Designing a minibinder against fungal LSm8

The target is the fungal U6 snRNA-associated Sm-like protein LSm8: MSSLQGYMEQRVLLVTQDGRVLLGTLRGYDALGSLVLSHCIERIFSTDAGVEEVPLGVYVLRGDSISLVGDIDVERDRKIDWSSLHAEPIPFTKHL

The starting design is a 73-residue minibinder: MSEEIEEKLKELKEKYGVDEIEELEIPAIDKNGEGVLIIIYIYHNGKSKVFQFLAQNVEKFIDEVEEIIKKLQ

Folding the sequences together gives this model.
């Protein structure tokens, strides 16, 4: 995993070990890799309805719960019509 | 689709000497039909990028990945 300092004040996408997908602006981190995000949203996937984007605001995430984090490509992310997309939930992800 | 994506990503990783490519494929459907939502992580030259892509065309997805890899060099 690259240095988190390079992601400070950047929009990041995270996948947690239990399969949650989060987007937020990186505001801080500690030596254990725990993150503070602002304007955080969670994308909730289901086959029964379109993806729901739930605002979480300022959100703190433990470093040991993170499977994946990276700088998001905002332009490509915007191309998806999330409200019309039906997708299976993510059951488990590999910790990176 | 999944087997083709994995092979083509492996080819790109070798072609550019990419440090890491990881992807998750999720069956999905939107108004345009069935496809695969892909969450892809690329780590190259000390930098990473992650994005989500609804793949209904494998070649378009691979072109997008290649474009990102070129920008990370």
């Amino acid at each position: 995993m690259s240095s988190l300092q390079g992601y400070m004040e950047q929009r990041v996408l995270l996948v947690t070990q239990d399969g949650r997908v989060l987007l937020g602006t990186l505001r801080g981190y500690d030596a254990l890799g725990s993150l503070v995000l602002s304007h955080c949203i969670e994308r909730i996937f289901s086959t029964d309805a379109g993806v729901e984007e739930v605002p979480l605001g300022v959100y703190v995430l433990r470093g040991d719960s993170i499977s994946l984090v990276g700088d998001i490509d905002v332009e490509r992310d915007r191309k998806i019509d999330w409200s019309s997309l039906h997708a299976e939930p993510i059951p488990f992800t590999k910790h990176l | 689709m999944s087997e083709e994506i994995e092979e083509k990503l492996k080819e790109l990783k070798e072609k550019y000497g990419v440090d890491e490519i990881e992807e998750l494929e999720i069956p999905a459907i939107d108004k345009n039909g069935e496809g695969v939502l892909i969450i892809i992580y690329i780590y190259h030259n000390g930098k990473s990028k992650v994005f989500q892509f609804l793949a209904q065309n494998v070649e378009k997805f691979i072109d997008e990945v290649e474009e990102i890899i070129k920008k990370l060099q």

The site on the target includes a hydrophobic strand surface (Leu13, Val15, Leu68), a strand edge around Asp71, a helical region bearing Arg76 and Trp82, and a long C-terminal tail. The binder's strand 1 runs along that tail, strand 2 covers hydrophobic residues, strand 3 pairs with the strand edge, and helix 2 faces target Arg76.

All structures and binding effects here are computed, with no experimental measurement behind them. Each step applies several swaps to the reference, the best binder so far, which is initially the starting design.

Q: What follows from E22D in strand 1, L37Q in strand 2 and E67D in helix 2?

A: Predicted affinity is much lower. In the reference, binder Leu37 sits against target Phe45, Trp82 and Leu85, Glu67 forms a salt bridge with target Arg76, and Glu22 only grazes the tail. The variant cannot be placed reliably, so its contacts are unknown, but a polar glutamine plausibly suits that hydrophobic pocket poorly.

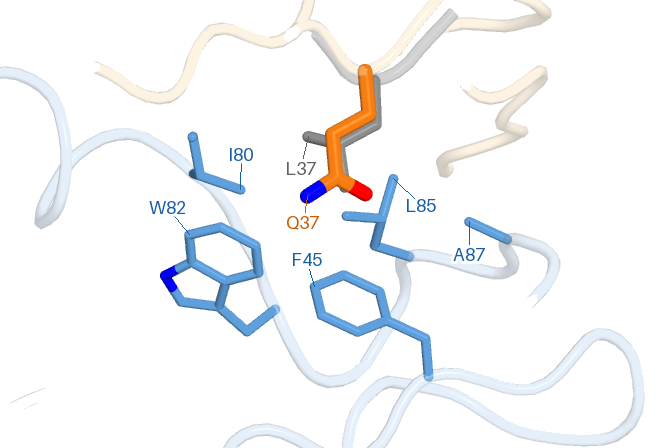
L37Q is shown near target Phe45, Trp82 and Leu85, with the old side chain gray, the new one orange and target residues blue. Throughout, dashed lines are the polar contacts of just the one model drawn; the discussion ignores those that don't recur across predictions.

Q: How do Y43K in strand 2, K49Y in strand 3 and E64A in helix 2 fare?

A: They are predicted to weaken binding. Binder Tyr43 rested on target Ser2, while Lys49 and Glu64 formed salt bridges with target Asp71 and Arg76, respectively. Again no dependable model of the complex emerges, though removing two complementary charges is a likely cost.

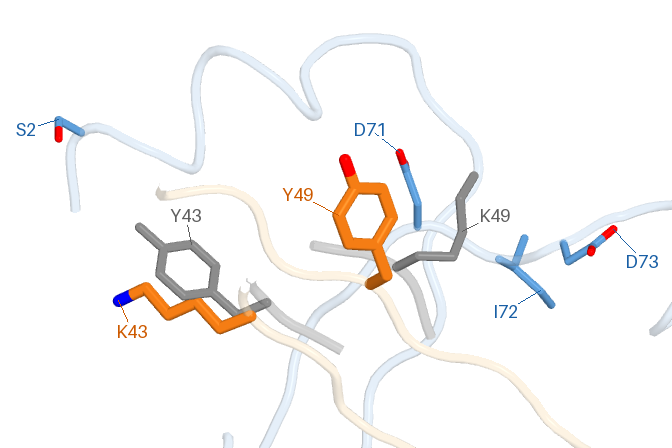
K49Y and Y43K are shown with target Ser2, Asp71 and Asp73.

Q: What about Y41W, Y43F, K49L and E64K, across strands 2 and 3 and helix 2?

A: The predicted effect is strongly negative, and the binding geometry is uncertain. The binder's two tyrosines lay against target Leu68 and Ser2. The same two salt bridges lose their binder partners, and Lys64 could now repel target Arg76. The starting design remains the reference.

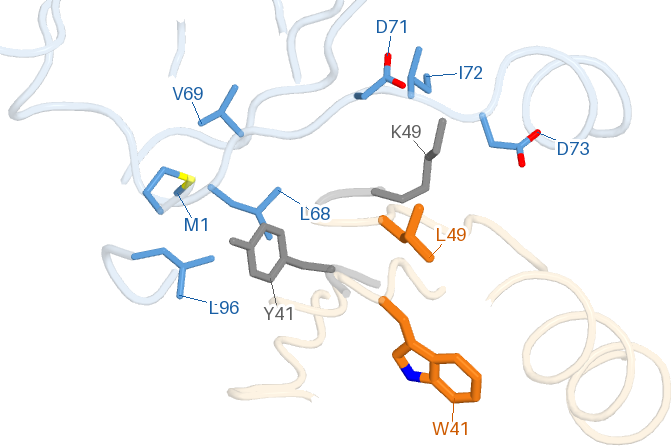
Y41W and K49L, laid onto the earlier design's pose, appear with target Leu68, Asp71 and Asp73.

Q: What happens with I29R, Y41R and Q52V, one in each strand?

A: Predicted affinity is much higher, and all three carry forward into a new reference. Binder Arg29 keeps the backbone pairing with target His86 and adds another hydrogen bond to it. Arg41 lies on target Leu68, as tyrosine did. Val52 gives up glutamine's hydrogen bond to target Arg43 and its contact with Leu13, nestling against Ile80 and Trp82. A small nonpolar side chain may suit that pocket better, though the credit cannot be divided.

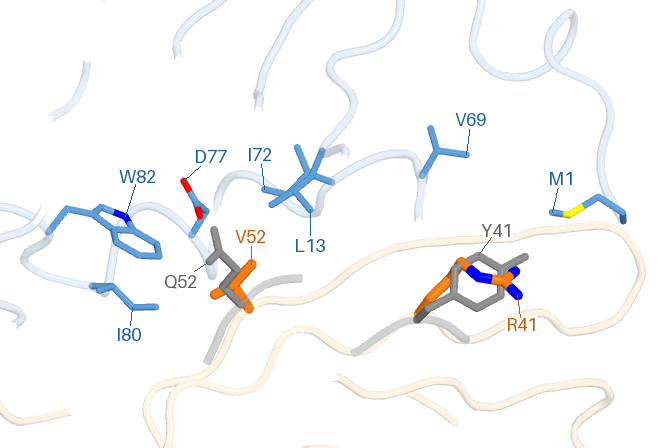
Q52V and Y41R are shown with target Leu13, Val69, Ile80 and Trp82.

Q: How does the binder respond to L24S in strand 1 with K49N, F51H and V52Y in strand 3?

A: These swaps are expected to reduce affinity sharply. Binder Ser24 trades packing on target Val15 and Ile90 for hydrogen bonds to the tail. Asn49 loses the salt bridge, which in this reference is with target Asp73. His51 hydrogen-bonds to that aspartate but leaves target Arg76. Tyr52 reaches more of its pocket, yet binder Leu37 loses target Trp82, which may indicate crowding.

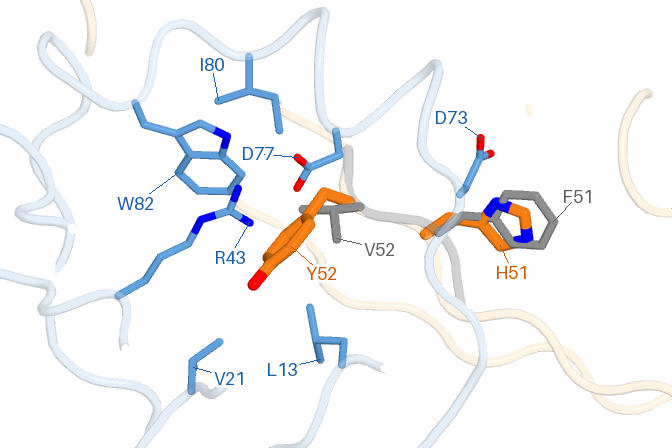
V52Y and F51H appear beside target Leu13, Asp73, Ile80 and Trp82.

Q: What do R29I and D30S in strand 1, L37I in strand 2 and L54V in strand 3 do?

A: The set is computed to be unfavorable. Binder Ile29 keeps only the backbone bond to target His86, and Ser30, like the aspartate, makes little contact. Val54 adds target Ile80 to its contact with Leu85, but Ile37 no longer reaches target Phe45. Leucine's shape may matter there as well as its hydrophobicity.

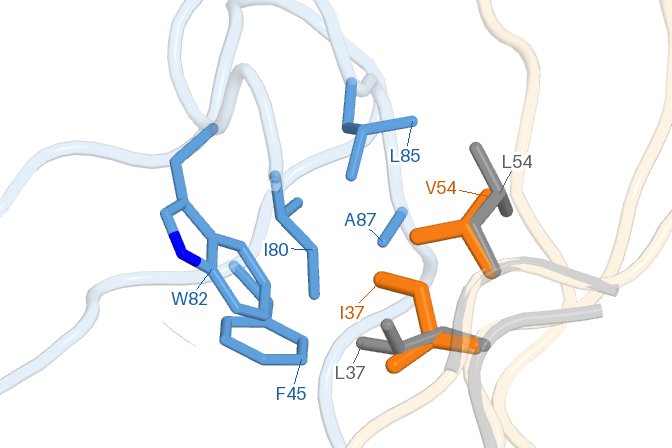
L37I and L54V are shown among target Phe45, Ile80, Trp82 and Leu85.

Q: What comes of E23M and L24A in strand 1, Y43E in strand 2 and I68E in helix 2?

A: They are predicted to strengthen binding, and the reference takes all four. Binder Met23, unlike the unengaged glutamate, pairs with the backbone of target Lys94 and packs against Leu96. Ala24 keeps target Ile90 but releases Val15, while Glu43 largely lets go of target Met1. Glu68 turns a glancing contact with target Arg76 into a salt bridge, despite the like charge of nearby target Asp73. Binder helix 1 also engages the tail through Glu6, Leu9 and Lys13. Those three contacts appeared in the fifth step too, so alone they seem insufficient.

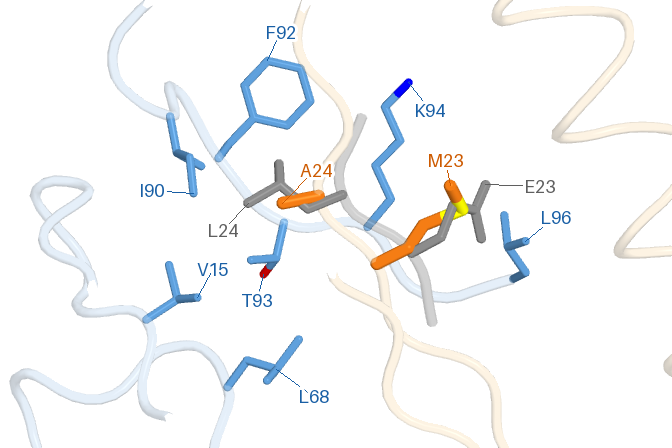
E23M and L24A are shown with target Val15, Ile90, Lys94 and Leu96.

Q: Where do E6H in helix 1, F53D in strand 3 and E67Q in helix 2 lead?

A: Predicted affinity is far lower. Binder His6 still touches target Lys94 but loses the salt bridge, and Gln67 loses its predecessor's bridge to target Arg76. Asp53 replaces aromatic packing on that arginine with a new bridge, which suggests that charge pairs around it are not interchangeable.

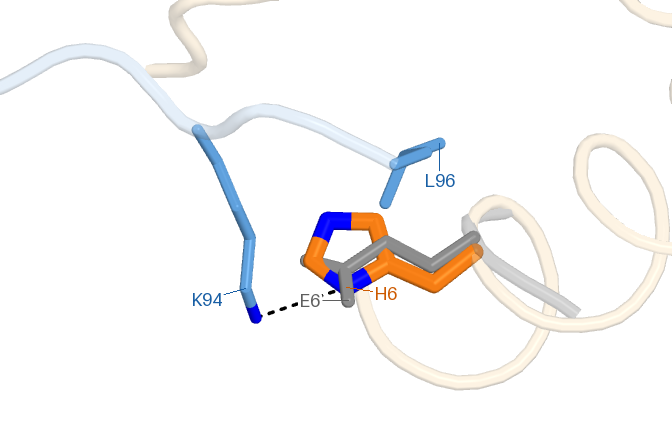
E6H is shown beside target Lys94 and Leu96.

Q: What results from E6Y and K10L in helix 1, K31H in a loop and V52L in strand 3?

A: Predicted affinity is about the same, and the reference stays. Binder Tyr6 and His31 give up salt bridges to target Lys94 and Asp81. Tyr6 and Leu10 settle on target Leu96, while Leu52 keeps target Trp82 and exchanges Ile80 for Leu13, Ile72 and Asp77. Either the bridges matter little or the added packing compensates.

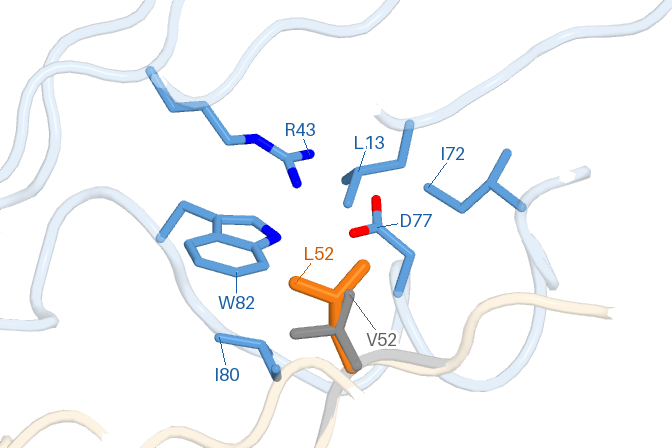
V52L is shown with target Leu13, Ile72, Asp77, Ile80 and Trp82.

Q: How do L9F and K13E in helix 1 work out alongside K49A in strand 3?

A: The predicted effect is negative. Binder Phe9 still contacts target Leu96, but Glu13 loses lysine's hydrogen bond to that residue's backbone. Ala49 cannot bridge to target Asp73. Both lysines faced electron-rich oxygen atoms, so losing their positive charges is a plausible cause.

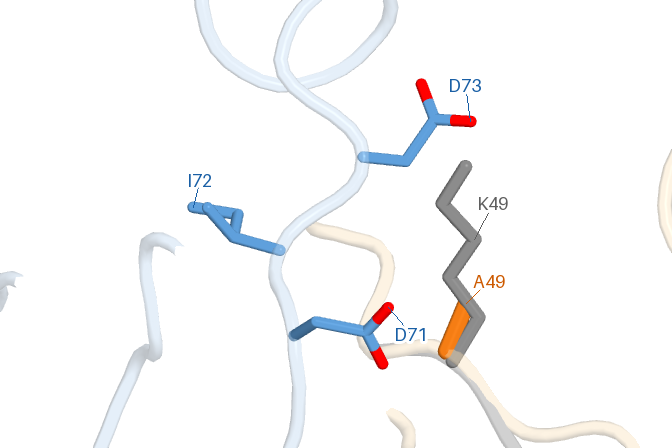
K49A appears beside target Asp71, Ile72 and Asp73.

Q: What is the effect of E6S in helix 1, E22L in strand 1 and E43R in strand 2?

A: The calculation is essentially neutral, so none is kept. Binder Ser6 holds target Lys94 by a hydrogen bond in place of a salt bridge. Leu22 loses a hydrogen bond to target His95 but packs against it, Leu68 and Lys94. Arg43 has no lasting contact, and the glutamate had very little, so charge there seems unimportant.

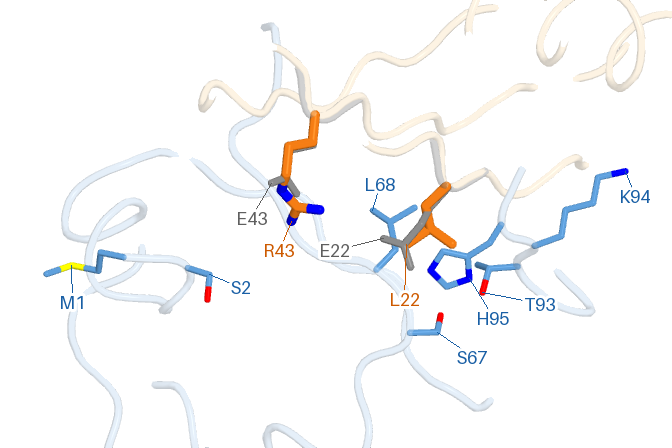
E22L and E43R are shown with target Met1, Leu68, Lys94 and His95.

Q: What happens when E20R and D30R in strand 1 join E68S in helix 2?

A: They are expected to reduce affinity. Binder position 20 hardly meets the target either way, and Arg30 loses aspartate's contact with target Leu85. Ser68 leaves target Arg76, and binder Glu67 loses its bridge to that arginine too. The acidic residues of helix 2 may work as a group.

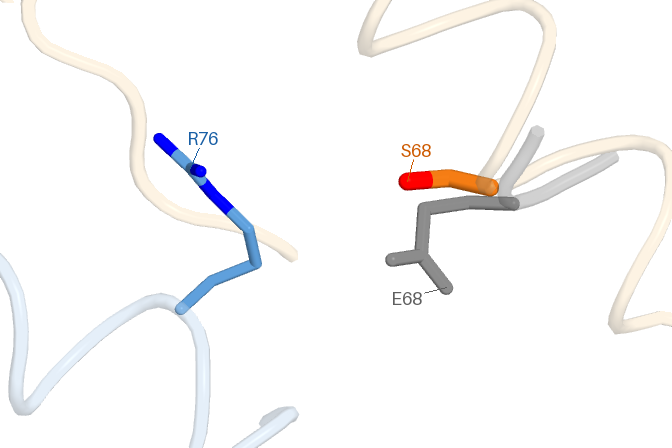
E68S is shown next to target Arg76.

Q: How do E22Q, M23D, L37F and F53Q, spread over the three strands, compare?

A: Predicted affinity is lower. Binder Gln22 adds hydrogen bonds to target Ser67 and Thr93, and Phe37 extends its contacts to target Ile90. However, Asp23 keeps its backbone pairing without covering target Leu96, and Gln53 hydrogen-bonds to target Arg76 where phenylalanine packed. The new polar contacts may not repay the lost nonpolar ones.

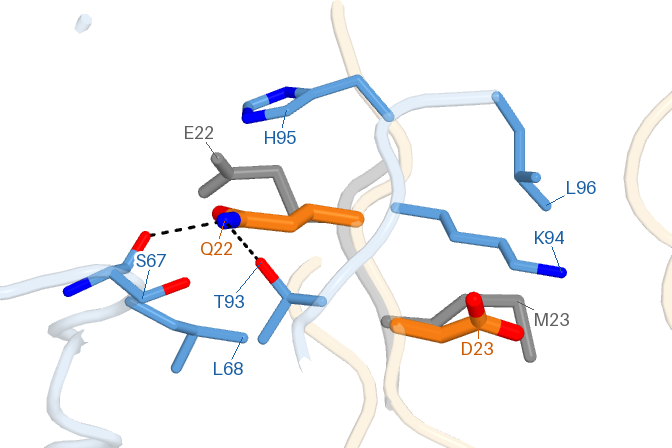
E22Q and M23D appear with target Ser67, Thr93, Lys94, His95 and Leu96.

Q: What about E22R, M23K and R29K in strand 1, with K31L in the following loop?

A: Predicted binding is little changed, and the reference stands. Binder Arg22 shifts its hydrogen bond from target His95 to Thr93, and Leu31 exchanges the bridge to target Asp81 for contact with Ser84. Lys23 and Lys29 preserve both backbone pairing and packing, on target Leu96 and His86 respectively. Lysine's long hydrocarbon stem can apparently stand in at both positions.

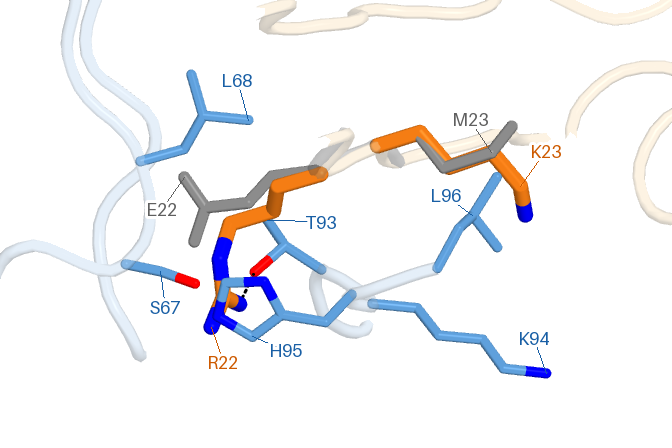
E22R and M23K are shown with target Leu68, Thr93, His95 and Leu96.

Q: What follows from M23F and A24Y in strand 1 with K49F and V50L in strand 3?

A: The combination is computed to be highly unfavorable. Binder Phe23 keeps methionine's contacts and Tyr24 spreads far beyond target Ile90, but binder Leu9 and Lys13 lose their contacts with target Leu96. Phe49 forfeits the bridge to target Asp73, and Leu50 packs more widely while losing a backbone bond to target Asp71. Extra bulk may disturb both paired edges.

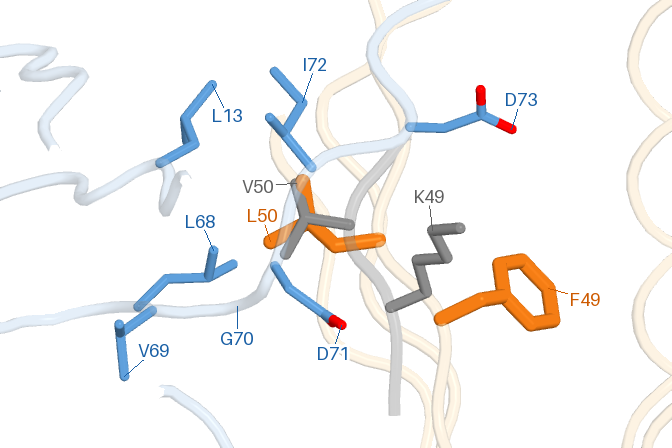
V50L and K49F are shown along target Leu13, Gly70, Asp71 and Asp73.

Q: How do A24F and R29P in strand 1 and E43D in strand 2 fare?

A: These swaps are predicted to weaken binding. Binder Phe24 moves from target Ile90 to Val15, Leu68 and Thr93, and helix 1 again loses contacts with the tail. Pro29, which has no backbone NH, loses the pairing with target His86. Asp43 drops only a marginal contact, making the other two likelier causes.

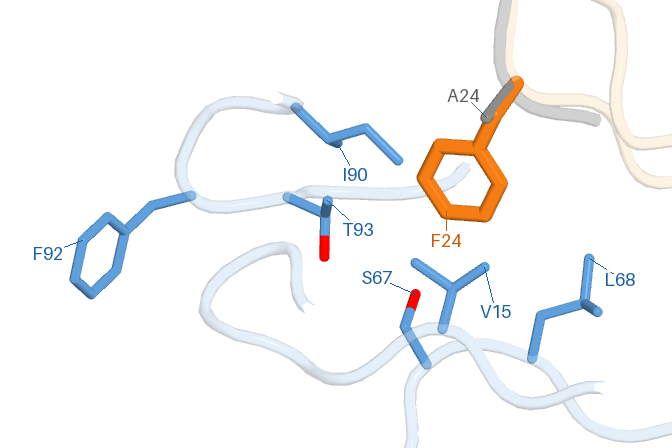
A24F is shown among target Val15, Leu68, Ile90 and Thr93.

Q: What do L9I in helix 1, I21L in strand 1 and R41W in strand 2 bring?

A: The predicted effect is negative. Binder positions 9 and 21 keep their contacts with target Leu96, and Trp41 stays on target Leu68 while adding a hydrogen bond to the backbone of Val69. Binder Glu25 loses a bridge to target Lys94 and Ile39 leaves target Val15, but the contacts offer no clear explanation.

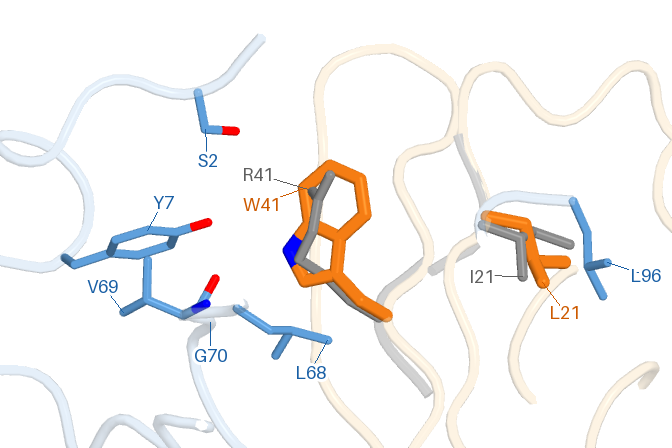
R41W and I21L appear with target Leu68, Val69 and Leu96.

Q: What comes of R29E in strand 1, V50S and F51M in strand 3, and E68W in helix 2?

A: Predicted affinity is much lower. Binder Glu29 keeps only its backbone bond to target His86. Ser50 loses packing on target Leu13 and a backbone bond to Asp73, while Met51 shifts from target Asp73 to Arg76. Trp68 abandons the bridge to that arginine. Several anchors loosen together, which probably accounts for the size of the loss.

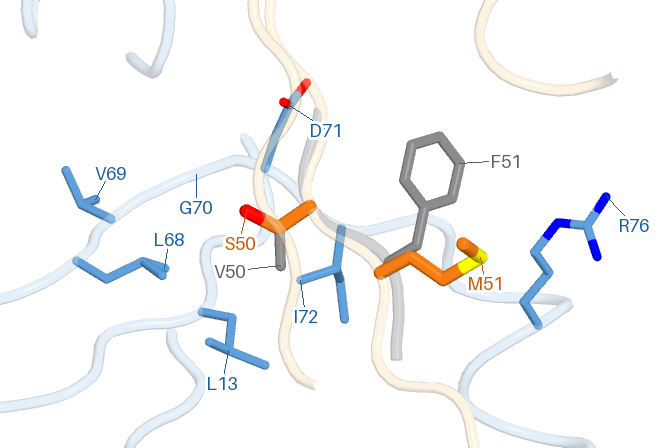
V50S and F51M are shown with target Leu13, Gly70, Asp71 and Arg76.

The best design overall comes from the seventh step and carries E23M, L24A, I29R, Y41R, Y43E, Q52V and I68E. Its interface is modelled with confidence, and its predicted affinity is much higher than that of the starting design.

Its sequence is: MSEEIEEKLKELKEKYGVDEIEMAEIPARDKNGEGVLIIIRIEHNGKSKVFVFLAQNVEKFIDEVEEEIKKLQ

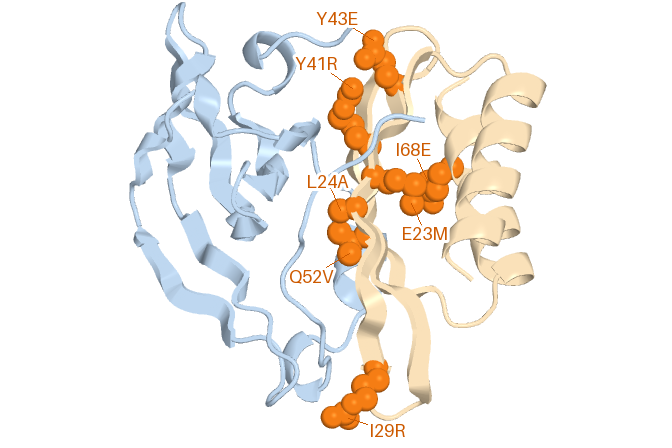
The final complex is shown with the target pale blue, the binder pale orange and the side chains that differ from the start as orange spheres.

No swap was tested alone, so what this target wants must be inferred from patterns. The predictions favor a binder that pairs with two stretches of target backbone: the tail, through binder positions 21, 23 and 29, and the strand edge, through Val50. Along the tail they favor long side chains, methionine or lysine at 23 and arginine or lysine at 29, with a small alanine at 24 and with Leu9 and Lys13 holding target Leu96.

Around target Trp82, they favor binder Leu37 and valine or leucine at 52. Binder Arg41 covers target Leu68, Lys49 complements target Asp71 and Asp73, and Phe51 and Phe53 lie on target Asp73 and Arg76. Glutamates at binder positions 64, 67 and 68 surround that arginine. Binder positions 6, 22, 31 and 43 appear more forgiving.

The predictions argue against aromatic bulk at binder position 24, tryptophan at 41, proline at 29, polar residues at 37 or 50, and removing the charges that face target Asp73 and Arg76.